Minibinder design against the anti-sigma B factor RsbW

Target, RsbW from an unclassified Actinomycetota bacterium: MDDYVKIDIPAKAEFVSLGRLALSGLLRSRGGYSEDALDDLKLALTEACSNSVRHAYDHDEGQVHLEFTVHSDRVTLLIRDEGGGFHEEDDDCPECRGFDGLHLAEGGMGMSIIRAVVDGFDLQKPNGGGTVLILTKHRDL

Starting binder, 81 residues: METFAQLVVRALREFRRENRGLSPEDIVDPEAHRAFLAAAAPLGPENLGPLAVYLHERFGDGDPRYRTLFADALDEERRRR

Predicted complex (target, then binder):
Amino acid sequence: MDDYVKIDIPAKAEFVSLGRLALSGLLRSRGGYSEDALDDLKLALTEACSNSVRHAYDHDEGQVHLEFTVHSDRVTLLIRDEGGGFHEEDDDCPECRGFDGLHLAEGGMGMSIIRAVVDGFDLQKPNGGGTVLILTKHRDL
Amino acid sequence: METFAQLVVRALREFRRENRGLSPEDIVDPEAHRAFLAAAAPLGPENLGPLAVYLHERFGDGDPRYRTLFADALDEERRRR
């Protein structure tokens, strides 16, 4: 049976550390991940959450939704925001707005860091706005 | 030829190698911050400022004590060179 944790944090820089603490606690309790793998995942989570904090909302209100699923051979992190919830893109396709509303791609650096430290990477832009980033790291112990 | 993203990853791995038990999120602690800059210095002293800014932006939480510790630690590490 997979273990699963879901946590919503305010989209504020000071709450990103809460996500890291939850991830670390989950993976340490299960075993299977070296300290290097944990630090890689914490760095990836930090970049993903920071992108949502900086770019997904007009103001410092809103949430980042985190889902951690521990499978037998890997862990999956899902990081989701609704960016522009009250200022939803007025109509346009998410792909047409990706460069304004999703700064993971705009900055390049954050995505490069994430890709350098995870095994799987999938970025989705739901039609209702926001972003969903799905990251995977295989167990290494 | 190395990008800043690659440099960040490499610097953090050097830090972990030399400082077992510490994580990047500990860098707001003055000792851990100095250890990070010391581990990163062989990668090029010109990179210490940008790396410290990156860590402050990602892990610093806007703590004003961190800015003072950051400046002091950076100056100390540069004097070692």

The site is mostly helical. It includes the target's acidic E35, D36, D39, D40 and E47, its basic R20, K42 and R54, and nonpolar side chains such as its L43, M109 and I113. The starting binder meets it with helix 1 (F4 to R16), a loop (S23 and E25), helix 3 (Y54, R58 and F59) and the nearby D61. All structures and binding outcomes here are computed, and none has been checked by experiment.

1. R20->P/S23->G changes two binder loop residues: R20 has no lasting target contact, and S23 hydrogen-bonds to target D39. With these mutations, affinity will probably increase greatly, and the variant becomes the running best. P20 makes no lasting contact either, and G23 only grazes D39. The binder shifts, its R13 gaining a salt bridge to target D36 as its R16 loses one. Proline and glycine may favor a loop shape that seats the binder better, though neither can be credited separately.

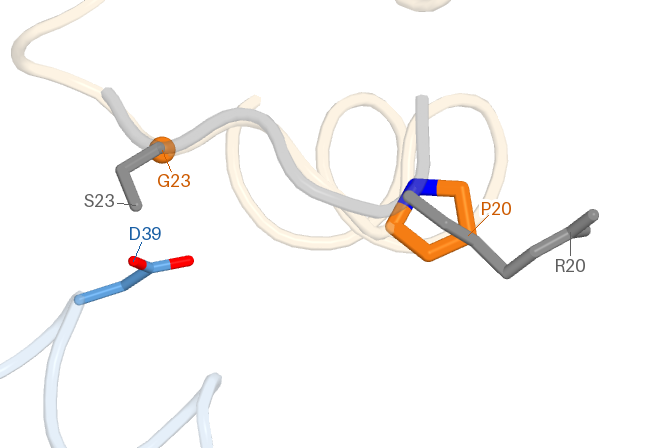
S23->G and R20->P near target D39, with the old binder laid onto the new pose, old side chains in gray, new ones in orange and target residues in blue. Each close-up shows one of several predicted models, with close polar atoms joined by dashes; the text goes by what most predictions agree on, which may be fewer bonds.

2. P24->G/R78->A replaces a loop proline resting against target D39 and a helix 4 arginine with no stable contact. The pair is predicted to destabilize the complex and is dropped. The G24 backbone hydrogen-bonds to D39, while the salt bridge to target D36 passes from binder R13 back to R16. A second consecutive glycine may leave the loop too flexible.

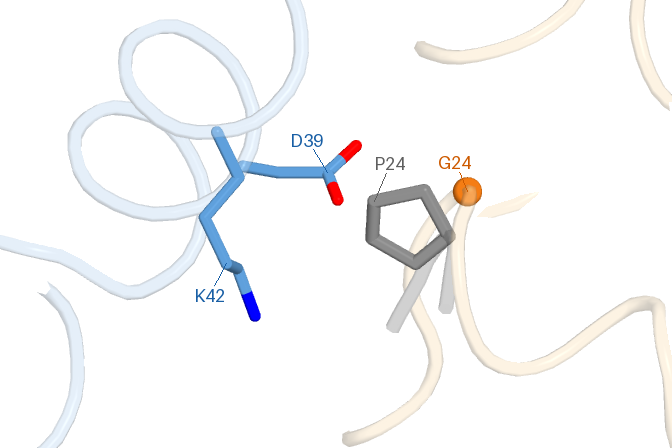
P24->G beside target D39 and K42.

3. R13->W/R58->D replaces two binder arginines: R13 pairs with target D36 and D40, and R58 pairs with target E47 and lies against T46. Modeling suggests much poorer binding. The variant has no reliable pose from which to read contacts. The likely cause is electrostatic, since tryptophan cannot form salt bridges and aspartate would put a negative charge next to E47.

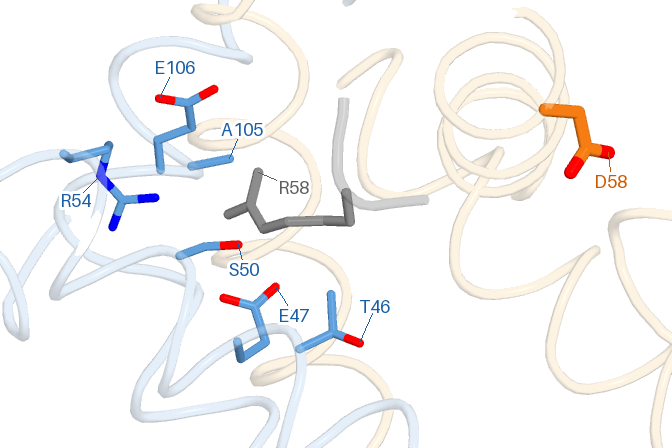
R58->D, with the variant laid onto the earlier pose near target T46, E47, S50 and R54.

4. V9->L/Y54->K alters binder V9, which touches target V117, and binder Y54, which lies against target L43, E47 and I113 and hydrogen-bonds to E47. The variant shows far weaker predicted binding and cannot be placed with confidence. Lysine lacks the broad ring that covers this partly nonpolar patch, and the larger leucine may add crowding.

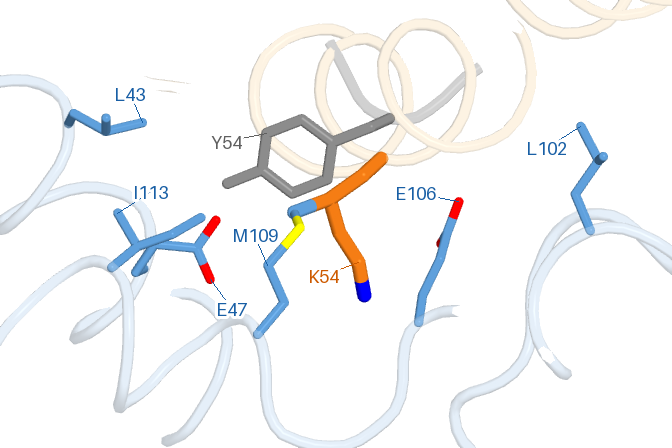
Y54->K among target L43, E47, M109 and I113.

5. R58->F/F59->L changes neighbors on helix 3. Binder R58 pairs with target E47, and F59 rests on target R20, L43 and T46. Set against the running best, the computed affinity comes out far behind, and no dependable pose emerges. Phenylalanine cannot supply the salt bridge, and leucine probably fills less of the space the F59 ring occupies.

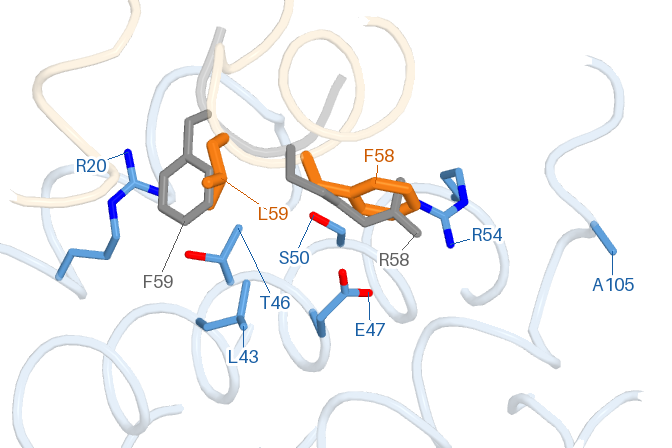
R58->F and F59->L facing target R20, L43, T46 and E47.

6. R16->K/Y54->K mutates binder R16, now paired with target E35 and D39, and the tyrosine that spans target L43, E47 and I113. The predicted outcome for engagement of the target is a loss. In a shifted pose, K16 keeps both salt bridges and K54 forms one with E47, but the tyrosine's packing is gone. The new charge pair apparently does not repay that loss.

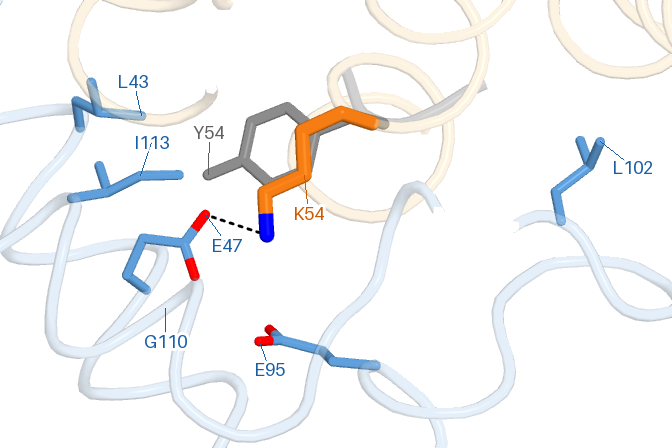
Y54->K near target L43, E47 and I113.

7. F4->I/A5->L alters the start of helix 1, where binder F4 touches target M109 and A5 touches target S112 and I113. With these substitutions, affinity will probably fall sharply. I4 keeps M109 and adds target L104, while L5 keeps both of alanine's partners. The contacts do not explain the drop.

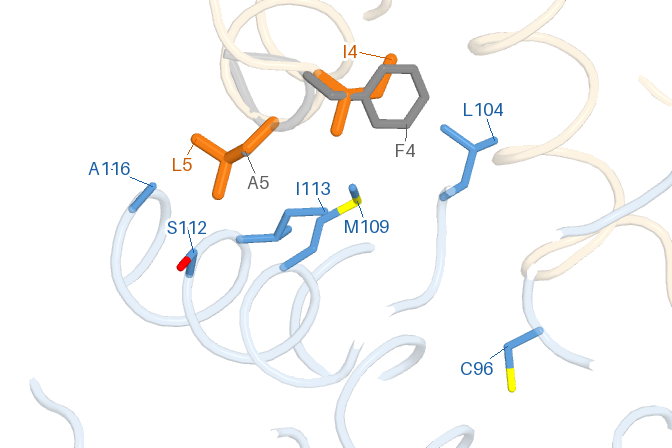
A5->L and F4->I beside target L104, M109, S112 and I113.

8. Y54->R/R58->Q changes both binder residues that bond to target E47, including the ring lying on target L43 and I113. The computed effect is a less stable complex. The new arginine pairs with E47 and touches target M109 and I113, but gives up L43 and sits near the target's own R54. Q58 hydrogen-bonds to target S50. Moving the positive charge one helical turn seems a poor substitute for having both ring and charge.

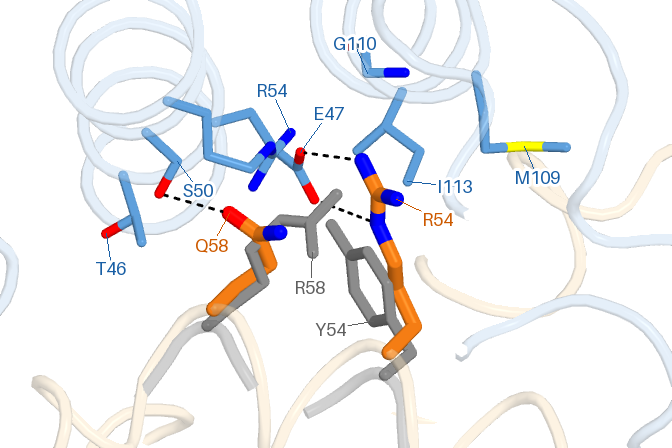
R58->Q and Y54->R around target E47, S50, R54 and I113.

9. E25->K/E57->W replaces the loop glutamate paired with target K42 and a helix 3 glutamate with no regular partner. The model suggests much poorer binding. K25 holds no contact, W57 reaches target R54, D91 and C93, and the pose moves so that binder Y54 loses its packing on target L43 and E47. Repulsion from K42, displacement by the bulky tryptophan, or both could be responsible.

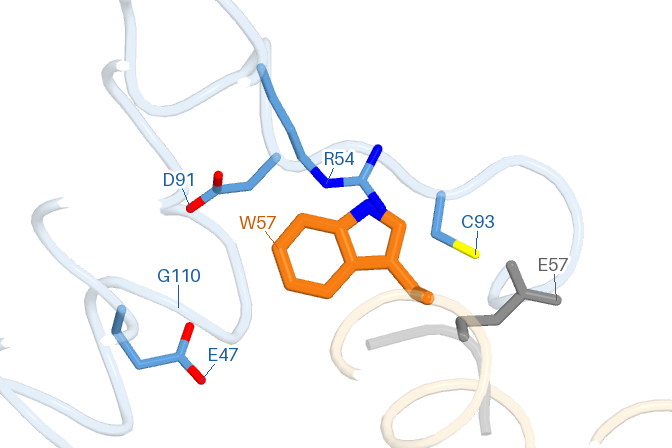
E57->W near target R54, D91 and C93, with the old binder laid onto the new pose.

10. P24->H/F59->T replaces the proline against target D39 and the phenylalanine on target R20, L43 and T46. This variant shows far poorer binding in the prediction. The binder shifts, and H24 hydrogen-bonds to D39 and touches target K42 and L43, while T59 makes no lasting contact. A small polar side chain probably leaves the ring's site unfilled, and the extra loop contacts do not rescue the variant.

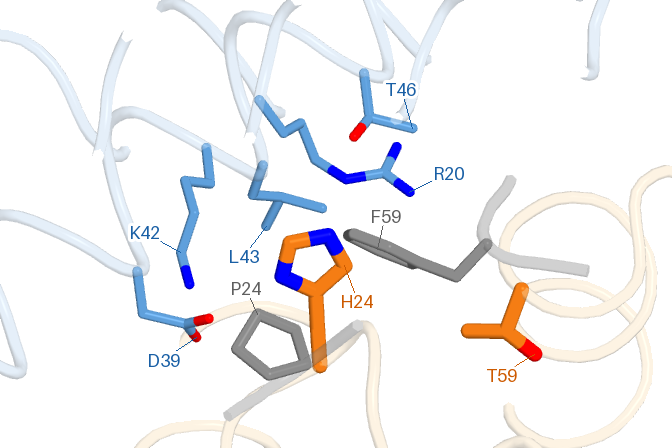
P24->H and F59->T with target R20, D39, K42, L43 and T46.

11. A35->R/Y66->K changes binder positions in helices 2 and 4, neither in stable contact with the target. Predicted affinity comes out ahead, and this variant becomes the running best, carrying R35 and K66 along with P20 and G23. Neither new side chain has a steady partner, but binder R58 gains a hydrogen bond to the backbone of target L104, and binder D61 a backbone-to-backbone one with target E14. The benefit looks indirect, perhaps from subtle helix repositioning or added positive charge toward an acidic target.

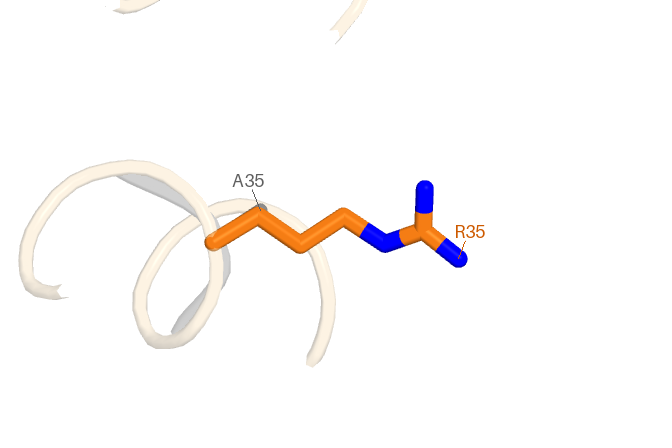
A35->R, with no target residue close enough to draw.

12. E25->R/R58->T removes the binder's salt bridges to target K42 and E47, along with the R58 bond to the target L104 backbone. The modeled result for target engagement is a large loss. R25 pairs with target E35, D36 and D39, and the T58 backbone bonds to target R20. In this shifted pose, binder R13 loses target D36 and D40. The new arginine appears to take over the acidic patch at the expense of existing pairs.

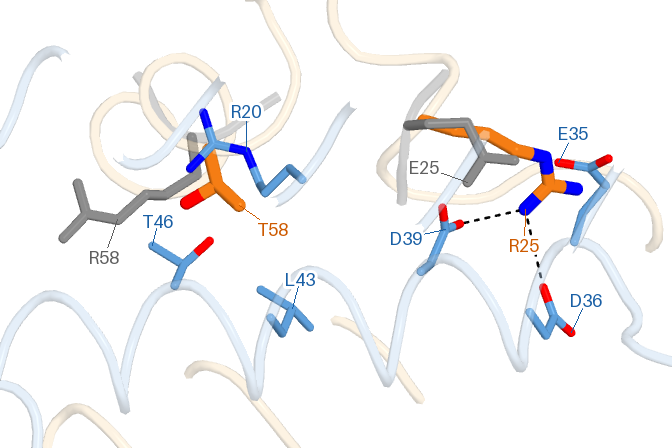
R58->T and E25->R near target R20, E35, D36 and D39, with the old binder laid onto the new pose.

13. A5->W/R13->H replaces the alanine touching target I113 and the arginine paired with target D36 and D40. Given these changes, affinity is expected to decrease greatly. W5 spreads over target S112, I113 and A116, and H13 touches D36 and hydrogen-bonds to D40. Binder F4, Y54 and R58 all lose target L104. Mostly uncharged histidine is probably a poor stand-in for two salt bridges, and tryptophan may disturb the packing around L104.

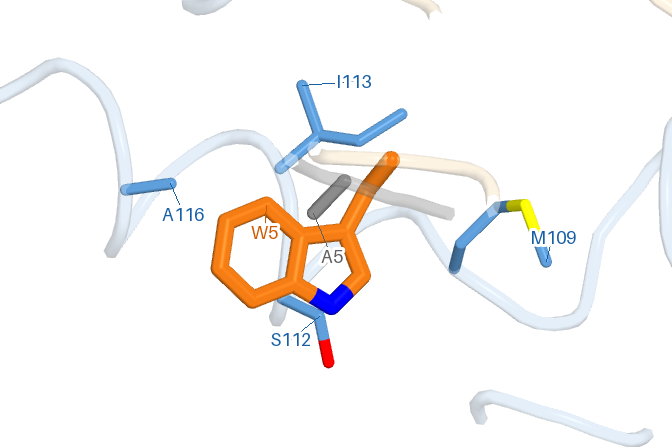
A5->W against target S112, I113 and A116.

14. F59->L/E77->P changes the ring on target R20, L43 and T46 and a helix 4 glutamate without a lasting contact. The pair destabilizes the modeled complex. L59 only brushes R20 and T46, and the pose shifts, taking binder F4 and Y54 off target L104. As in variants 5 and 10, a smaller residue at 59 seems to underfill the site, although proline may also distort helix 4.

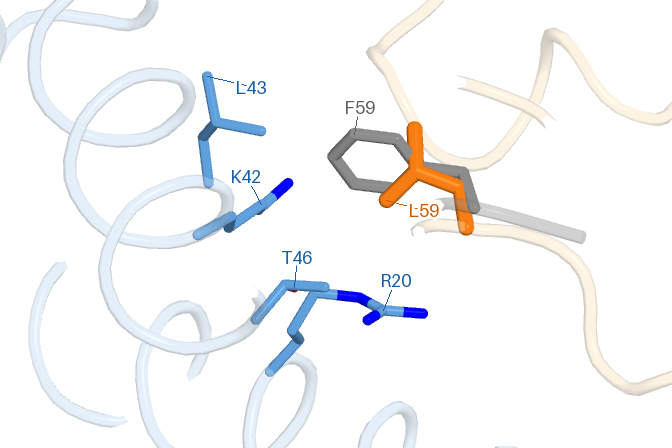
F59->L near target R20, L43 and T46.

15. A5->E/V8->L enlarges two helix 1 residues that both touch target I113. The calculation suggests essentially unchanged binding, and the running best stays. E5 hydrogen-bonds to target S112 and touches I113 and A116, while L8 adds target L43. These gains may be offset as binder P24 loses target K42 and Y54 loses target L104. Position 5 can evidently hold more than alanine, so size alone is unlikely to explain variants 7 and 13.

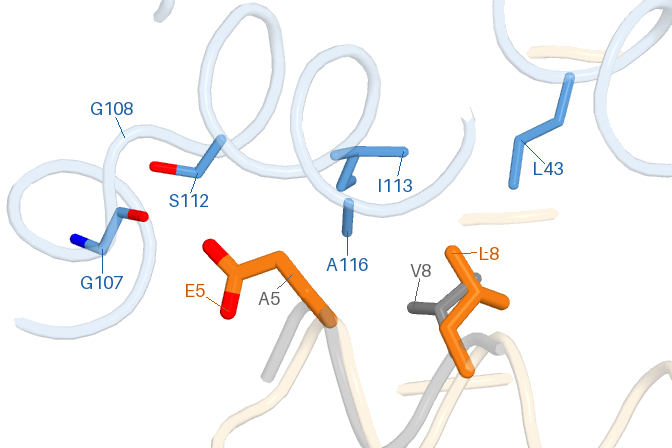
A5->E and V8->L beside target L43, S112, I113 and A116.

16. R16->K/E77->D keeps the charge at both sites: binder R16 pairs with target E35 and D39, and E77 has no steady partner. The variant shows about the same predicted binding and is not carried forward. K16 retains both salt bridges, and D77 just grazes target G98 and F99. Either basic residue seems to serve at 16, which points to Y54->K as the likelier cost in variant 6.

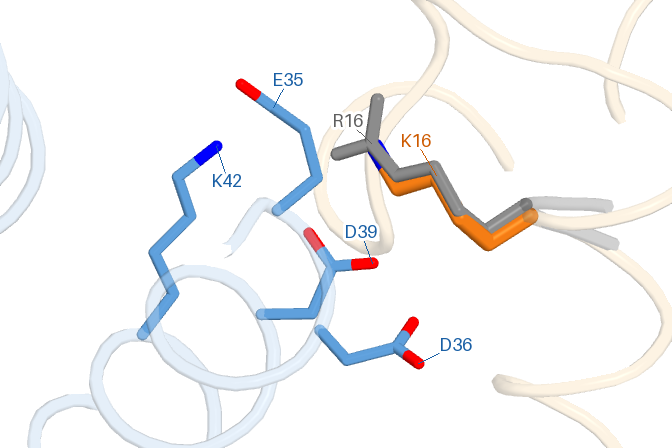
R16->K among target E35, D36, D39 and K42.

17. R13->L/L74->M replaces the arginine paired with target D36 and D40 and a helix 4 leucine that skims target L102. Against the running best, modeled affinity comes out far behind. L13 hardly reaches D36, M74 has no lasting contact, and binder R16 trades target E35 for D36. Since L74 contributes so little contact, losing the charge at 13 is the likelier cause, consistent with variants 3 and 13.

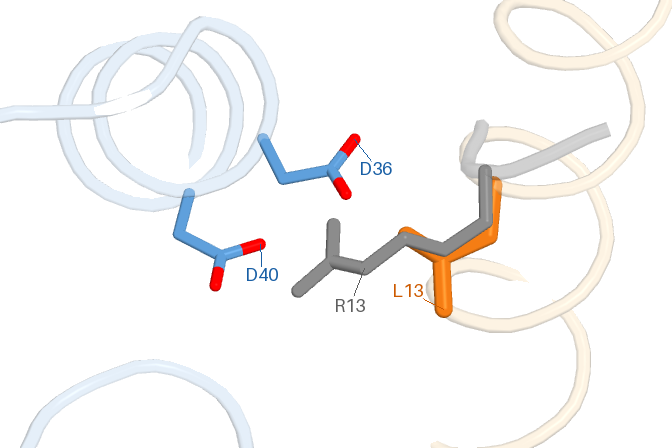
R13->L facing target D36 and D40.

The best design overall is variant 11, which carries R20->P/S23->G/A35->R/Y66->K. It is predicted to bind far better than the start, with a confidently modeled interface.

Final binder: METFAQLVVRALREFRRENPGLGPEDIVDPEAHRRFLAAAAPLGPENLGPLAVYLHERFGDGDPRKRTLFADALDEERRRR

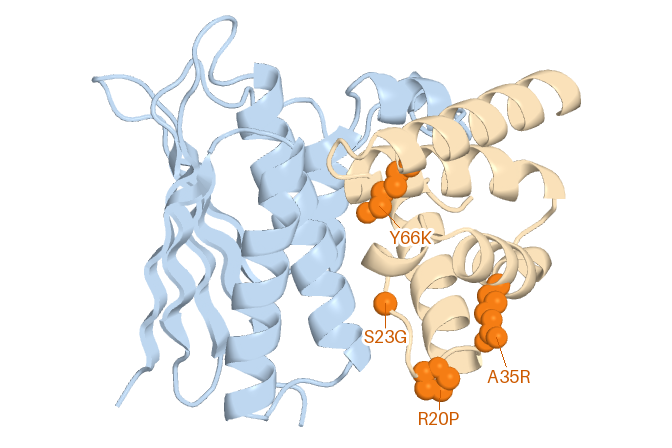
The whole final complex, with the target in pale blue, the binder in pale orange and side chains that differ from the start as orange spheres.

Because every variant changes two residues, the preferences at single positions are inferences. The predictions favor a binder that matches this target's charges: arginine at 13 for target D36 and D40, arginine or lysine at 16 for target E35 and D39, glutamate at 25 for target K42, and arginine at 58 for target E47 and the L104 backbone. They also favor two aromatic rings on helix 3, with Y54 covering target L43, L104 and I113 while hydrogen-bonding to E47, and F59 resting on target R20, L43 and T46. Binder F4, A5 and V8 complete the nonpolar face against target L104 and I113, with some latitude at 5 and 8.

Around these contacts, the predictions favor P20, G23 and P24 in the binder loop, and R35 with K66 away from the interface. They disfavor removing the charge at 13 or 58, reversing it at 25, and replacing either helix 3 ring with a nonaromatic side chain, even when the variant picks up new contacts elsewhere.